# Reading substitutions in a nanobody against a helix-turn-helix regulator

The starting design is a 123-residue nanobody, modelled against a helix-turn-helix (HTH) transcriptional regulator from Eubacteriales, possibly just one domain of it.

Target: MNNLKELRTERNLKQKDVALKVGITTSYYGMIESGTRVPSLAIAIKLSKCFGVSIEKIFLNTNTTRCCLKERS

Starting nanobody: QVQLVESGGGLVQAGGSLRLSCTASGRTEDIFEMAWFRQAPGKERDRVSAILIFSGSTWYHDSVKGRFTISRDNAKNTVYLQMNSLKPEDTAVYYCAALVLGSRTREGDYAYWGQGTQVTVSS

Backbone model:
């Protein structure tokens, strides 16, 4: 999972604001934030620069206590 | 696209050690992160440790810090979980999972999962 929602809301940004800064659609950013799409490395780096935090802070250093169960397909 | 196979589970006495392995095959070049999860009966599946493949950066749940070590061998497309000082509370099925660049997932979960390997720690 990721910390994008927390990072965005702490800065009082809307999804469209982040999407514009990174150069992607608001819909695609929303999918990345919710985790239904995993970004390319290039987009991950732009998100890191947008928020001023490491890729690890965004995509690794999360407290994920559960996941989608066995229905992955 | 990606298949994950875990191995190394088993029965061990408290205080003992086990090393789990997870080998990825298929389109492994796009794997962004690999993680170990565990699930005890009646409990949610919790993330135990994770590693970013491109940088080697690691993460550990507080309950395993200092006892478990995740590592990788990119040439073999394999990650390891070295589990030391095992406790009965570590008893669970351990699953390997992968985040793959550009993939679709349901609800932000890891896209690919292994079948799991049982770890049992006896008193």
């Amino acid at each position: 999972m990721n910390n994008l929602k927390e990072l965005r809301t702490e800065r009082n940004l809307k999804q469209k604001d982040v999407a514009l800064k990174v150069g992607i659609t608001t819909s695609y950013y929303g999918m990345i934030e919710s985790g239904t799409r995993v970004p390319s490395l290039a987009i991950a780096i732009k998100l890191s620069k947008c928020f001023g935090v490491s890729i690890e802070k965004i995509f690794l250093n999360t407290n994920t206590t559960r996941c989608c169960l066995k229905e992955r397909s | 696209q990606v298949q994950l196979v875990e191995s190394g589970g088993g029965l061990v006495q408290a205080g003992g050690s086990l090393r789990l392995s997870c080998t990825a095959s298929g389109r492994t070049e796009d794997i962004f992160e690999m993680a170990w999860f565990r699930q005890a009966p009646g409990k949610e599946r919790d993330r135990v440790s994770a590693i970013l493949i491109f940088s080697g950066s690691t993460w550990y749940h507080d309950s395993v810090k200092g006892r478990f070590t995740i590592s990788r061998d990119n040439a073999k497309n394999t990650v390891y979980l070295q589990m030391n000082s095992l406790k009965p509370e570590d008893t669970a099925v351990y699953y390997c999972a992968a985040l793959v660049l550009g993939s679709r997932t349901r609800e932000g979960d890891y896209a690919y999962w292994g079948q799991g390997t049982q770890v049992t720690v006896s008193s």

Numbering runs sequentially along each chain, without an antibody scheme. Every structure and every effect on binding here comes from computation, not experiment.

The nanobody's CDR3 loop runs along the target's G35 to L41, pairing backbone to backbone with G35, T36 and V38. CDR1 and CDR2 cover the target's I55, E56, F59 and L60, while the framework meets its tail around T62 to C67. Each mutant is made from the best design so far and compared with it.

## Y112E

The binder's Y112, in CDR3, has no consistent contact with the target. Would we regret ordering Y112E?

Prediction: Probably; binding is expected to get much worse. The mutant cannot be placed reliably on the target. Lost contacts do not explain this, though the aromatic ring may support CDR3's own shape.

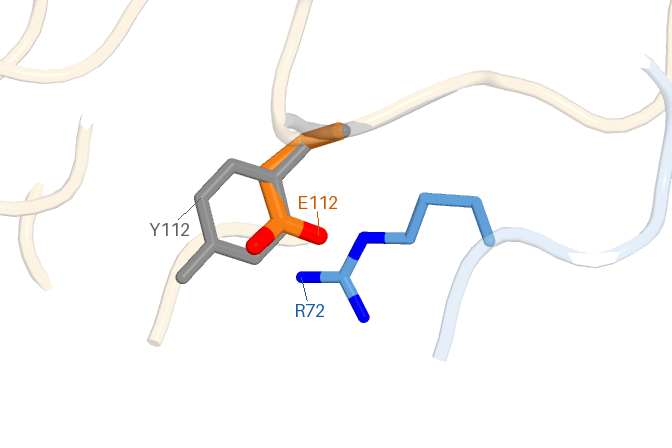
Y112E is overlaid on the earlier pose near target R72, with the old side chain gray, the new one orange and target residues blue. Each close-up shows one of several predicted models, with close polar atoms joined by dashes; the text counts only contacts that most of the models share.

## D109T

The binder's D109, in CDR3, rests against target C67. Is D109T an upgrade for binding?

Prediction: Yes, it is a computed upgrade, and D109T is carried forward. T109 only grazes target M1 and G35, but hydrogen bonds appear elsewhere: binder D46 to target T65, and binder G102 to target P39 through their backbones. Removing the charge may let the loop settle more closely.

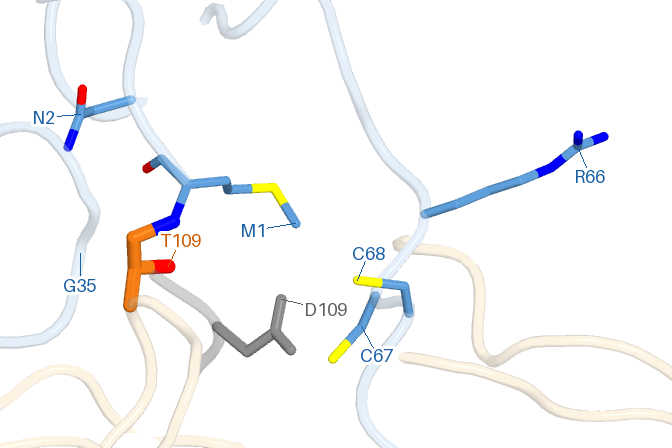
D109T is shown with target M1, G35 and C67 among its neighbours.

## G102S

In CDR3, the binder's G102 pairs its backbone with target V38 and P39. How would you rate G102S?

Prediction: Most likely very harmful to binding. No dependable bound structure emerges. Serine may disturb this particular loop, although one substitution cannot show that glycine is required.

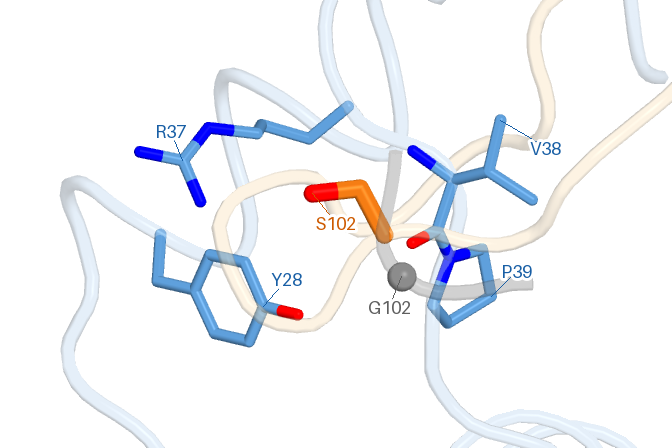
G102S is overlaid on the earlier pose beside target R37, V38 and P39.

## I51Y

The binder's I51, in CDR2, only brushes target L60. Is I51Y favourable or unfavourable for binding?

Prediction: Strongly unfavourable, with the modelled pose left uncertain. This position usually faces into a nanobody's core, so a bulky tyrosine may distort the base of CDR2.

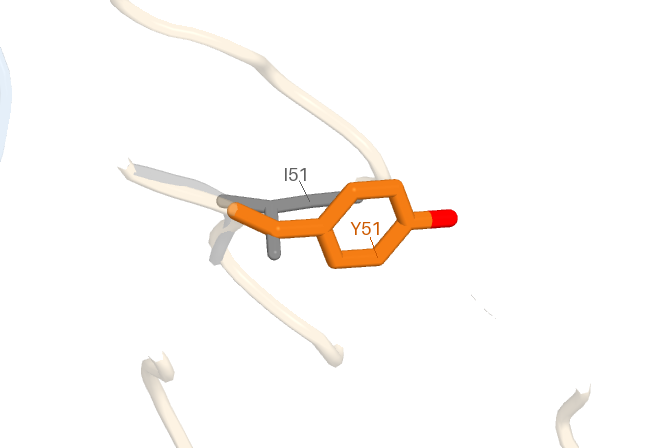
I51Y is overlaid on the earlier pose, with no target residue near enough to draw.

## G108E

The binder's G108, in CDR3, now lies lightly against target M1 and G35. Is G108E an order we would regret?

Prediction: Probably; modelled binding falls sharply. The complex has no clear arrangement. Glutamate adds bulk and charge where the loop may need glycine's small size or flexibility.

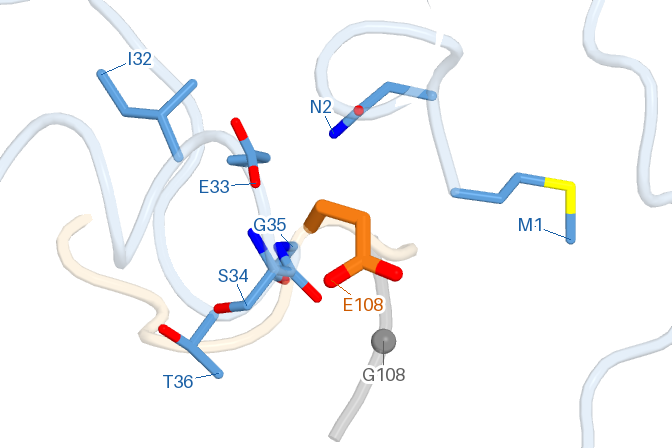
G108E is overlaid on the earlier pose near target M1, N2 and I32 to T36.

## S103W, R104Q and T109I

In the binder's CDR3, S103 pairs with the backbone of target V38, R104 lies against the like-charged target R37, and T109 skims target M1 and G35. Are S103W, R104Q and T109I together an upgrade?

Prediction: No, they are a large predicted downgrade, without a trustworthy pose. Tryptophan could crowd the backbone pairing, but the three effects cannot be separated.

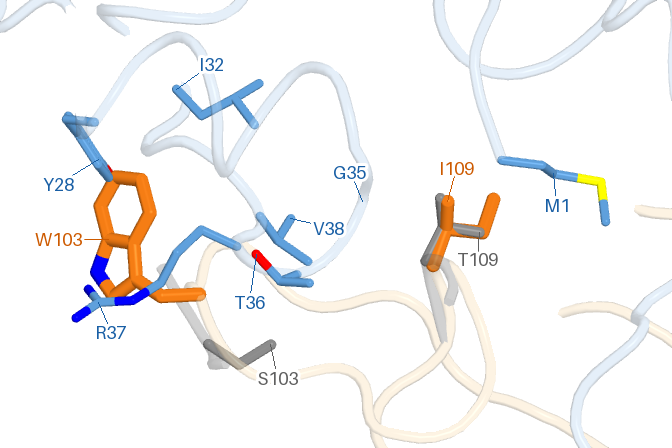
T109I and S103W are overlaid on the earlier pose near target M1 and G35 to V38.

## L52A

The binder's L52, in CDR2, packs against target E56 and L60. How does L52A rate?

Prediction: Very harmful to binding, most likely. The mutant finds no convincing position. Alanine is probably too short to cover L60, leaving a gap in a hydrophobic contact.

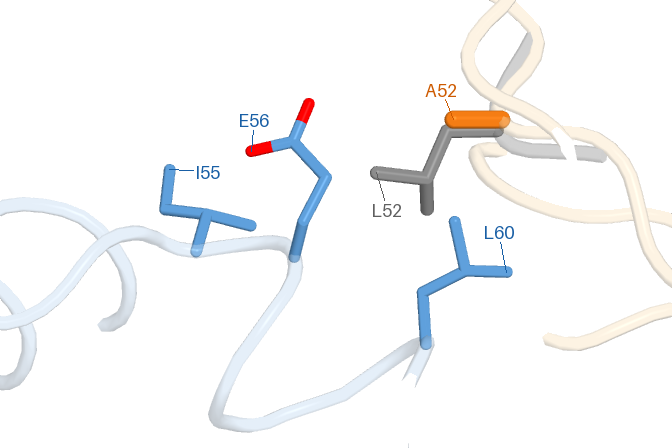
L52A is overlaid on the earlier pose facing target I55, E56 and L60.

## T105I

The binder's T105, in CDR3, hydrogen-bonds to the backbone of target G35 and pairs its own backbone with T36. Does T105I favour binding?

Prediction: It looks neutral, so T105 stays. Isoleucine keeps the backbone bond and packs on target T36 and V38, but loses the bond to G35. Binder F37 also loses contact with target M1, and binder D46 its bond to target T65. The new packing seems to offset these losses.

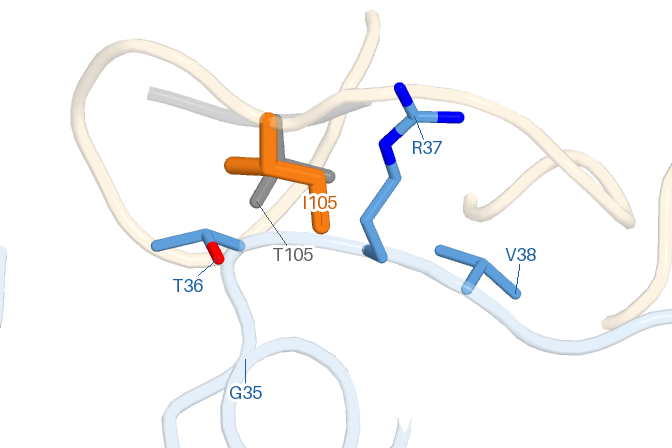
T105I is shown against target G35 to V38.

## R104K

The binder's R104 packs on target R37, bringing two positive charges together. Would we regret ordering R104K?

Prediction: Probably; expected binding is far poorer, and the placement becomes unreliable. Lysine keeps the charge and may lose the stacking that two flat arginine groups allow, but that hardly accounts for so large a drop.

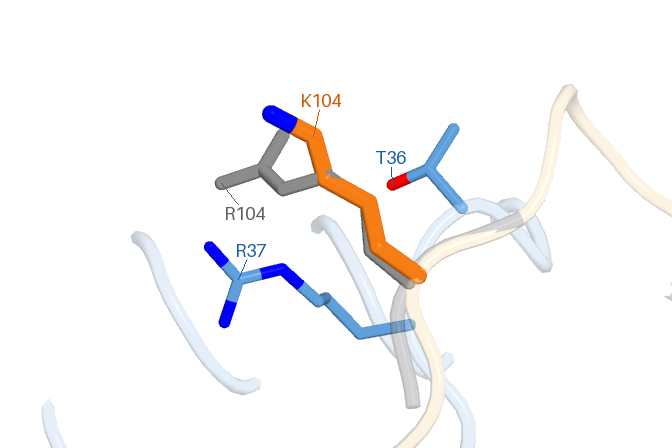
R104K is shown beside target T36 and R37.

## S57T

The binder's S57, in CDR2, touches and hydrogen-bonds to target E56. Is S57T an upgrade?

Prediction: No, it is a steep downgrade in computed binding. No pose stands out as credible. Threonine retains a hydroxyl, but its extra methyl may keep that group from pointing at E56.

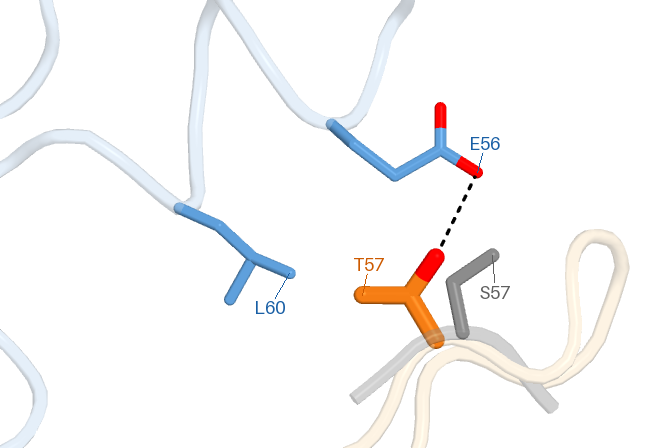
S57T is shown with target E56 and L60.

## L52Y, R104W and G108H

Binder L52 covers target E56 and L60, R104 meets target R37, and G108 grazes target M1 and G35. How would you rate L52Y, R104W and G108H together?

Prediction: Most likely very harmful, with the modelled binding position unresolved. Three new aromatic side chains may overcrowd the interface, though none can be singled out.

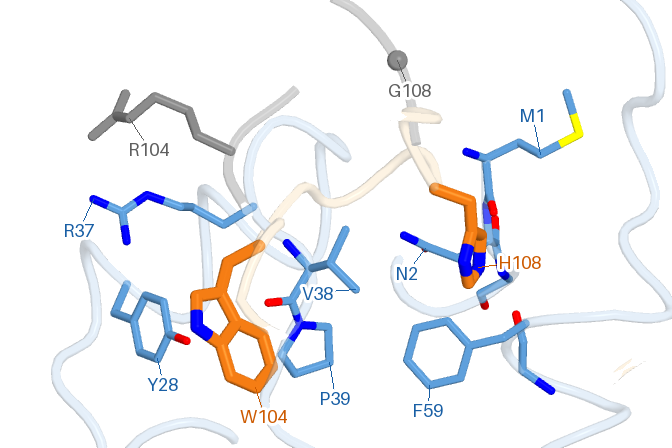
R104W and G108H are overlaid on the earlier pose, with target M1, Y28, R37 and F59 among the residues drawn.

## R104N

Binder R104 still sits against the positive charge of target R37. Is the neutral amide of R104N favourable or unfavourable?

Prediction: Unfavourable for modelled binding, though less drastically than lysine. N104 packs on R37 and even hydrogen-bonds to it, so the contacts do not explain the decline. Removing the like charge is apparently not enough.

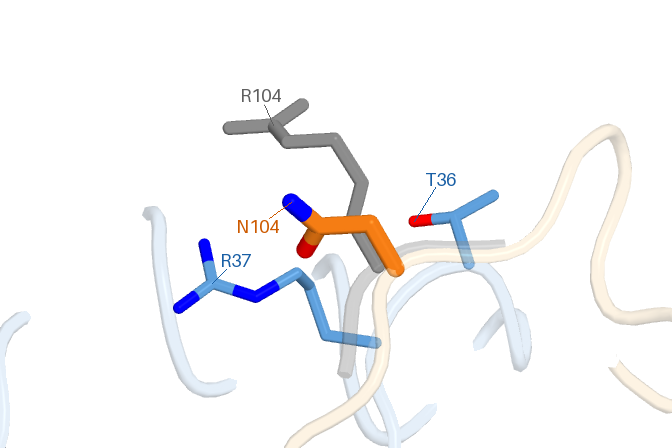
R104N is shown next to target T36 and R37.

## S103A

Binder S103 holds target V38 through a backbone hydrogen bond. Is S103A something we would regret?

Prediction: Probably; predicted binding is much worse, and the docking is doubtful. Alanine could make the same backbone bond, so the serine hydroxyl may be steadying the loop itself.

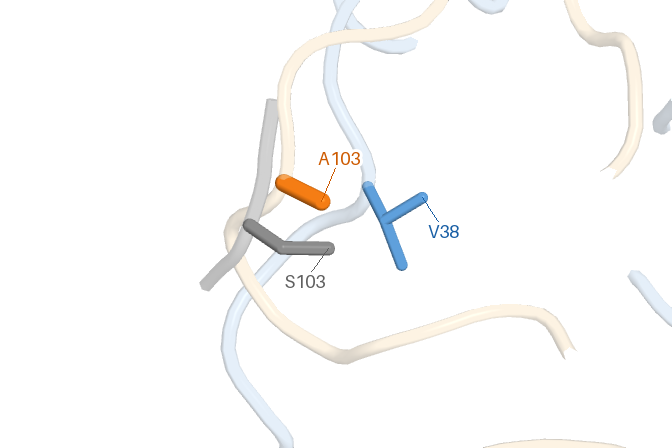
S103A is shown beside target V38.

## S55R, R104F and Y110Q

Binder S55, in CDR2, hydrogen-bonds to target E56. In CDR3, R104 touches target R37 and Y110 just reaches target M1. Are S55R, R104F and Y110Q an upgrade?

Prediction: No, they are a major computed downgrade, giving no reliable complex. Arginine complements E56 in charge but may be too long for serine's place. Either CDR3 substitution could also be responsible.

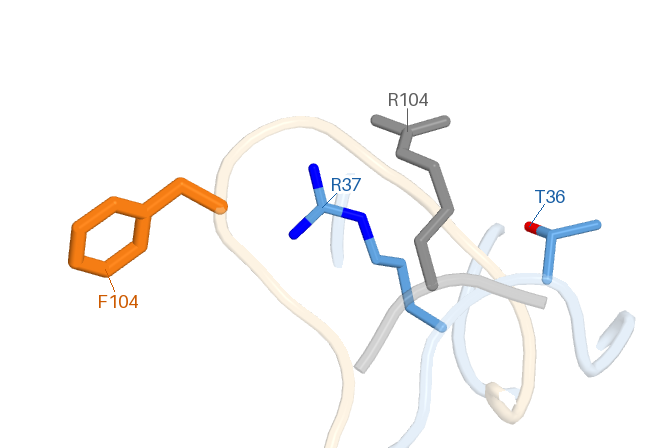
R104F is overlaid on the earlier pose by target T36 and R37.

## A50K, R104Q and E107F

Binder A50, in CDR2, brushes target L60. In CDR3, R104 packs on target R37 and E107 skims target T36. How do A50K, R104Q and E107F rate?

Prediction: Very harmful to binding, most likely. The structure is too uncertain to read contacts from. A lysine charge beside hydrophobic L60 is one possible cause, but it is not tested alone.

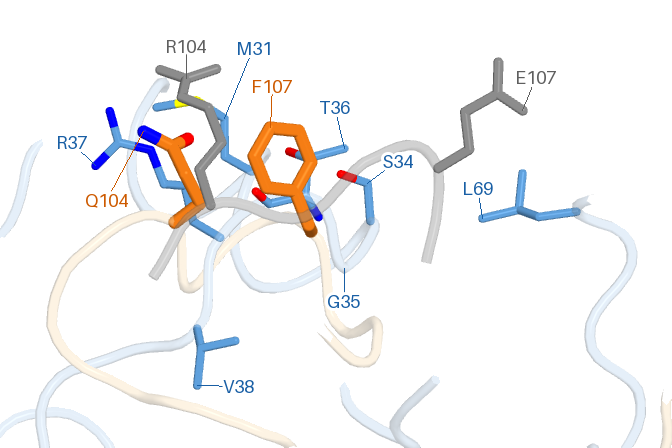
E107F and R104Q are overlaid on the earlier pose near target S34 to V38 and L69.

## T109L

Binder T109 makes only slight contact with target M1 and G35. Is T109L favourable or unfavourable?

Prediction: Strongly unfavourable, with no settled binding pose. Since threonine outperforms both aspartate and leucine, this position may suit a compact, uncharged but polar side chain.

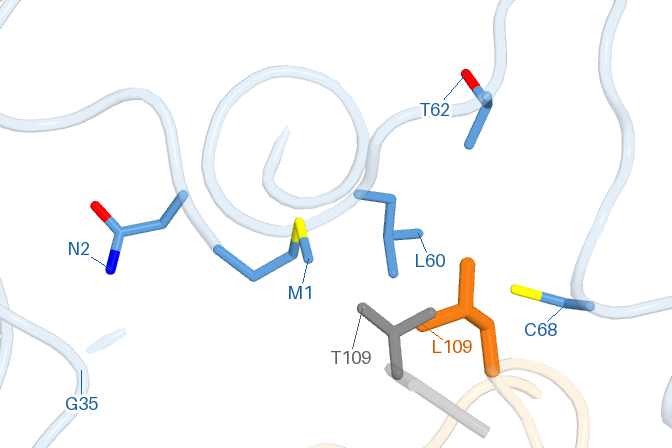
T109L is shown with target M1, G35, L60 and C68 among its neighbours.

## E33Q

The binder's E33, in CDR1, packs against target L60. Would we regret ordering E33Q?

Prediction: No, it improves modelled binding, and E33Q is carried forward. Q33 hydrogen-bonds to the backbone of target F59, while binder R47 loses its contact with target M1. An amide can donate a hydrogen bond where a carboxylate cannot, and probably costs less to bury beside hydrophobic residues.

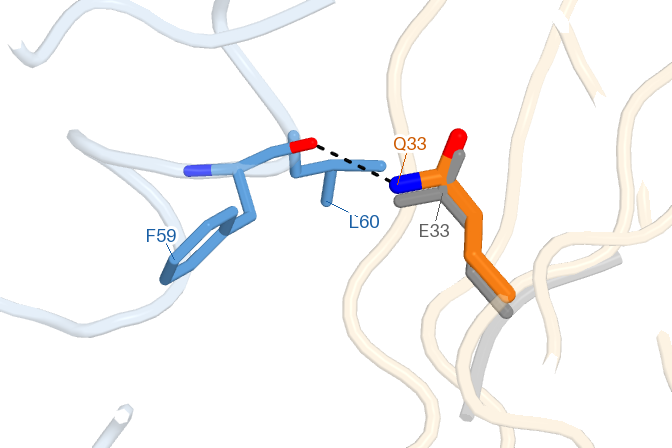
E33Q is shown with target F59 and L60.

## V100L, G102Q and R104P

In the binder's CDR3, V100 grazes target V38, G102 pairs with the backbone of target V38 and P39, and R104 lies on target R37. Are V100L, G102Q and R104P an upgrade?

Prediction: Yes, a predicted upgrade, and all three are kept. L100 still only grazes V38. Q102 retains both backbone bonds, adds one from its backbone to R37 and packs on target S40. P104 rests on R37 without a competing charge. Binder F32 gains packing on V38, and binder T105 gains packing on target G35 and a bond to the T36 backbone.

Proline may stiffen the loop in a helpful shape, but no substitution earns the credit alone. Position 102 can evidently hold a side chain in this context, so the serine result is not simply about size.

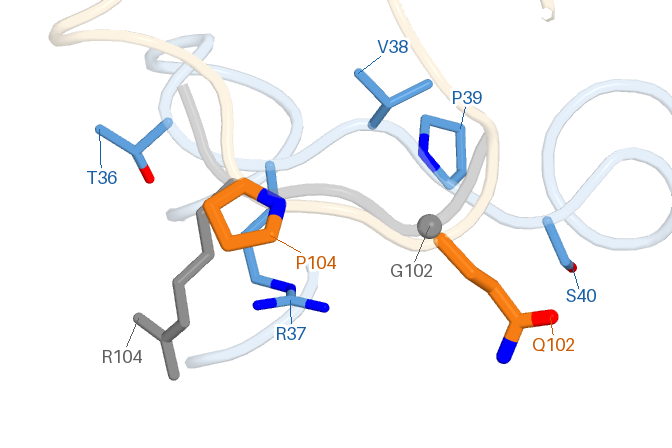
G102Q and R104P are shown along target T36 to S40.

## The resulting design

The best design carries E33Q, V100L, G102Q, R104P and D109T. Its predicted binding is far better than the start's, with moderate confidence in the modelled interface.

Final nanobody: QVQLVESGGGLVQAGGSLRLSCTASGRTEDIFQMAWFRQAPGKERDRVSAILIFSGSTWYHDSVKGRFTISRDNAKNTVYLQMNSLKPEDTAVYYCAALLLQSPTREGTYAYWGQGTQVTVSS

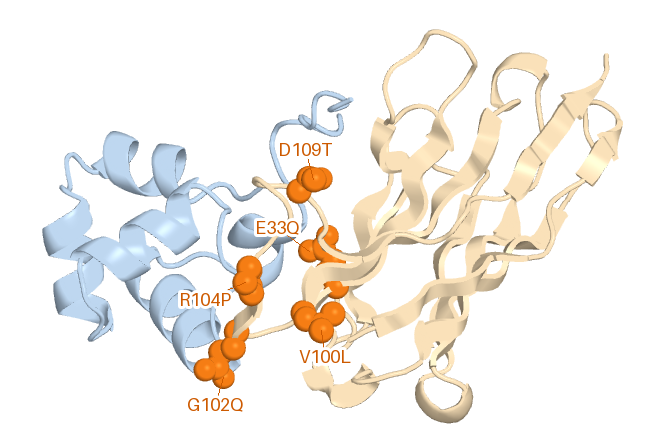
The whole final complex shows the target in pale blue, the binder in pale orange and the changed side chains as orange spheres.

## What this target wants

The predictions favour a CDR3 that follows the target's G35 to P39 loop with backbone hydrogen bonds from binder positions 102, 103 and 105. They favour serine at 103, glycine at 108, threonine at 109 and the combination of L100, Q102 and P104. Position 105 accepts threonine or isoleucine.

The target's L41, I55, F59 and L60 form a hydrophobic patch, covered in the model by binder F32, L52, F54, W59 and L101. Beside it, the predictions favour a neutral amide at binder position 33 for the F59 backbone, and the small hydroxyls of S55 and S57 for target E56. Along the target's tail, binder E44 and D46 form salt bridges with R66, and E107 with R72, while binder R47 hydrogen-bonds to L60, T62 and T65. Most of these tail contacts are not tested by substitution.

The predictions argue against shrinking binder L52, enlarging I51, G108 or T109, and swapping Y112 for glutamate, even though some of these residues hardly meet the target. They also warn against assuming that a conservative change is safe, as S57T, S103A and R104K show.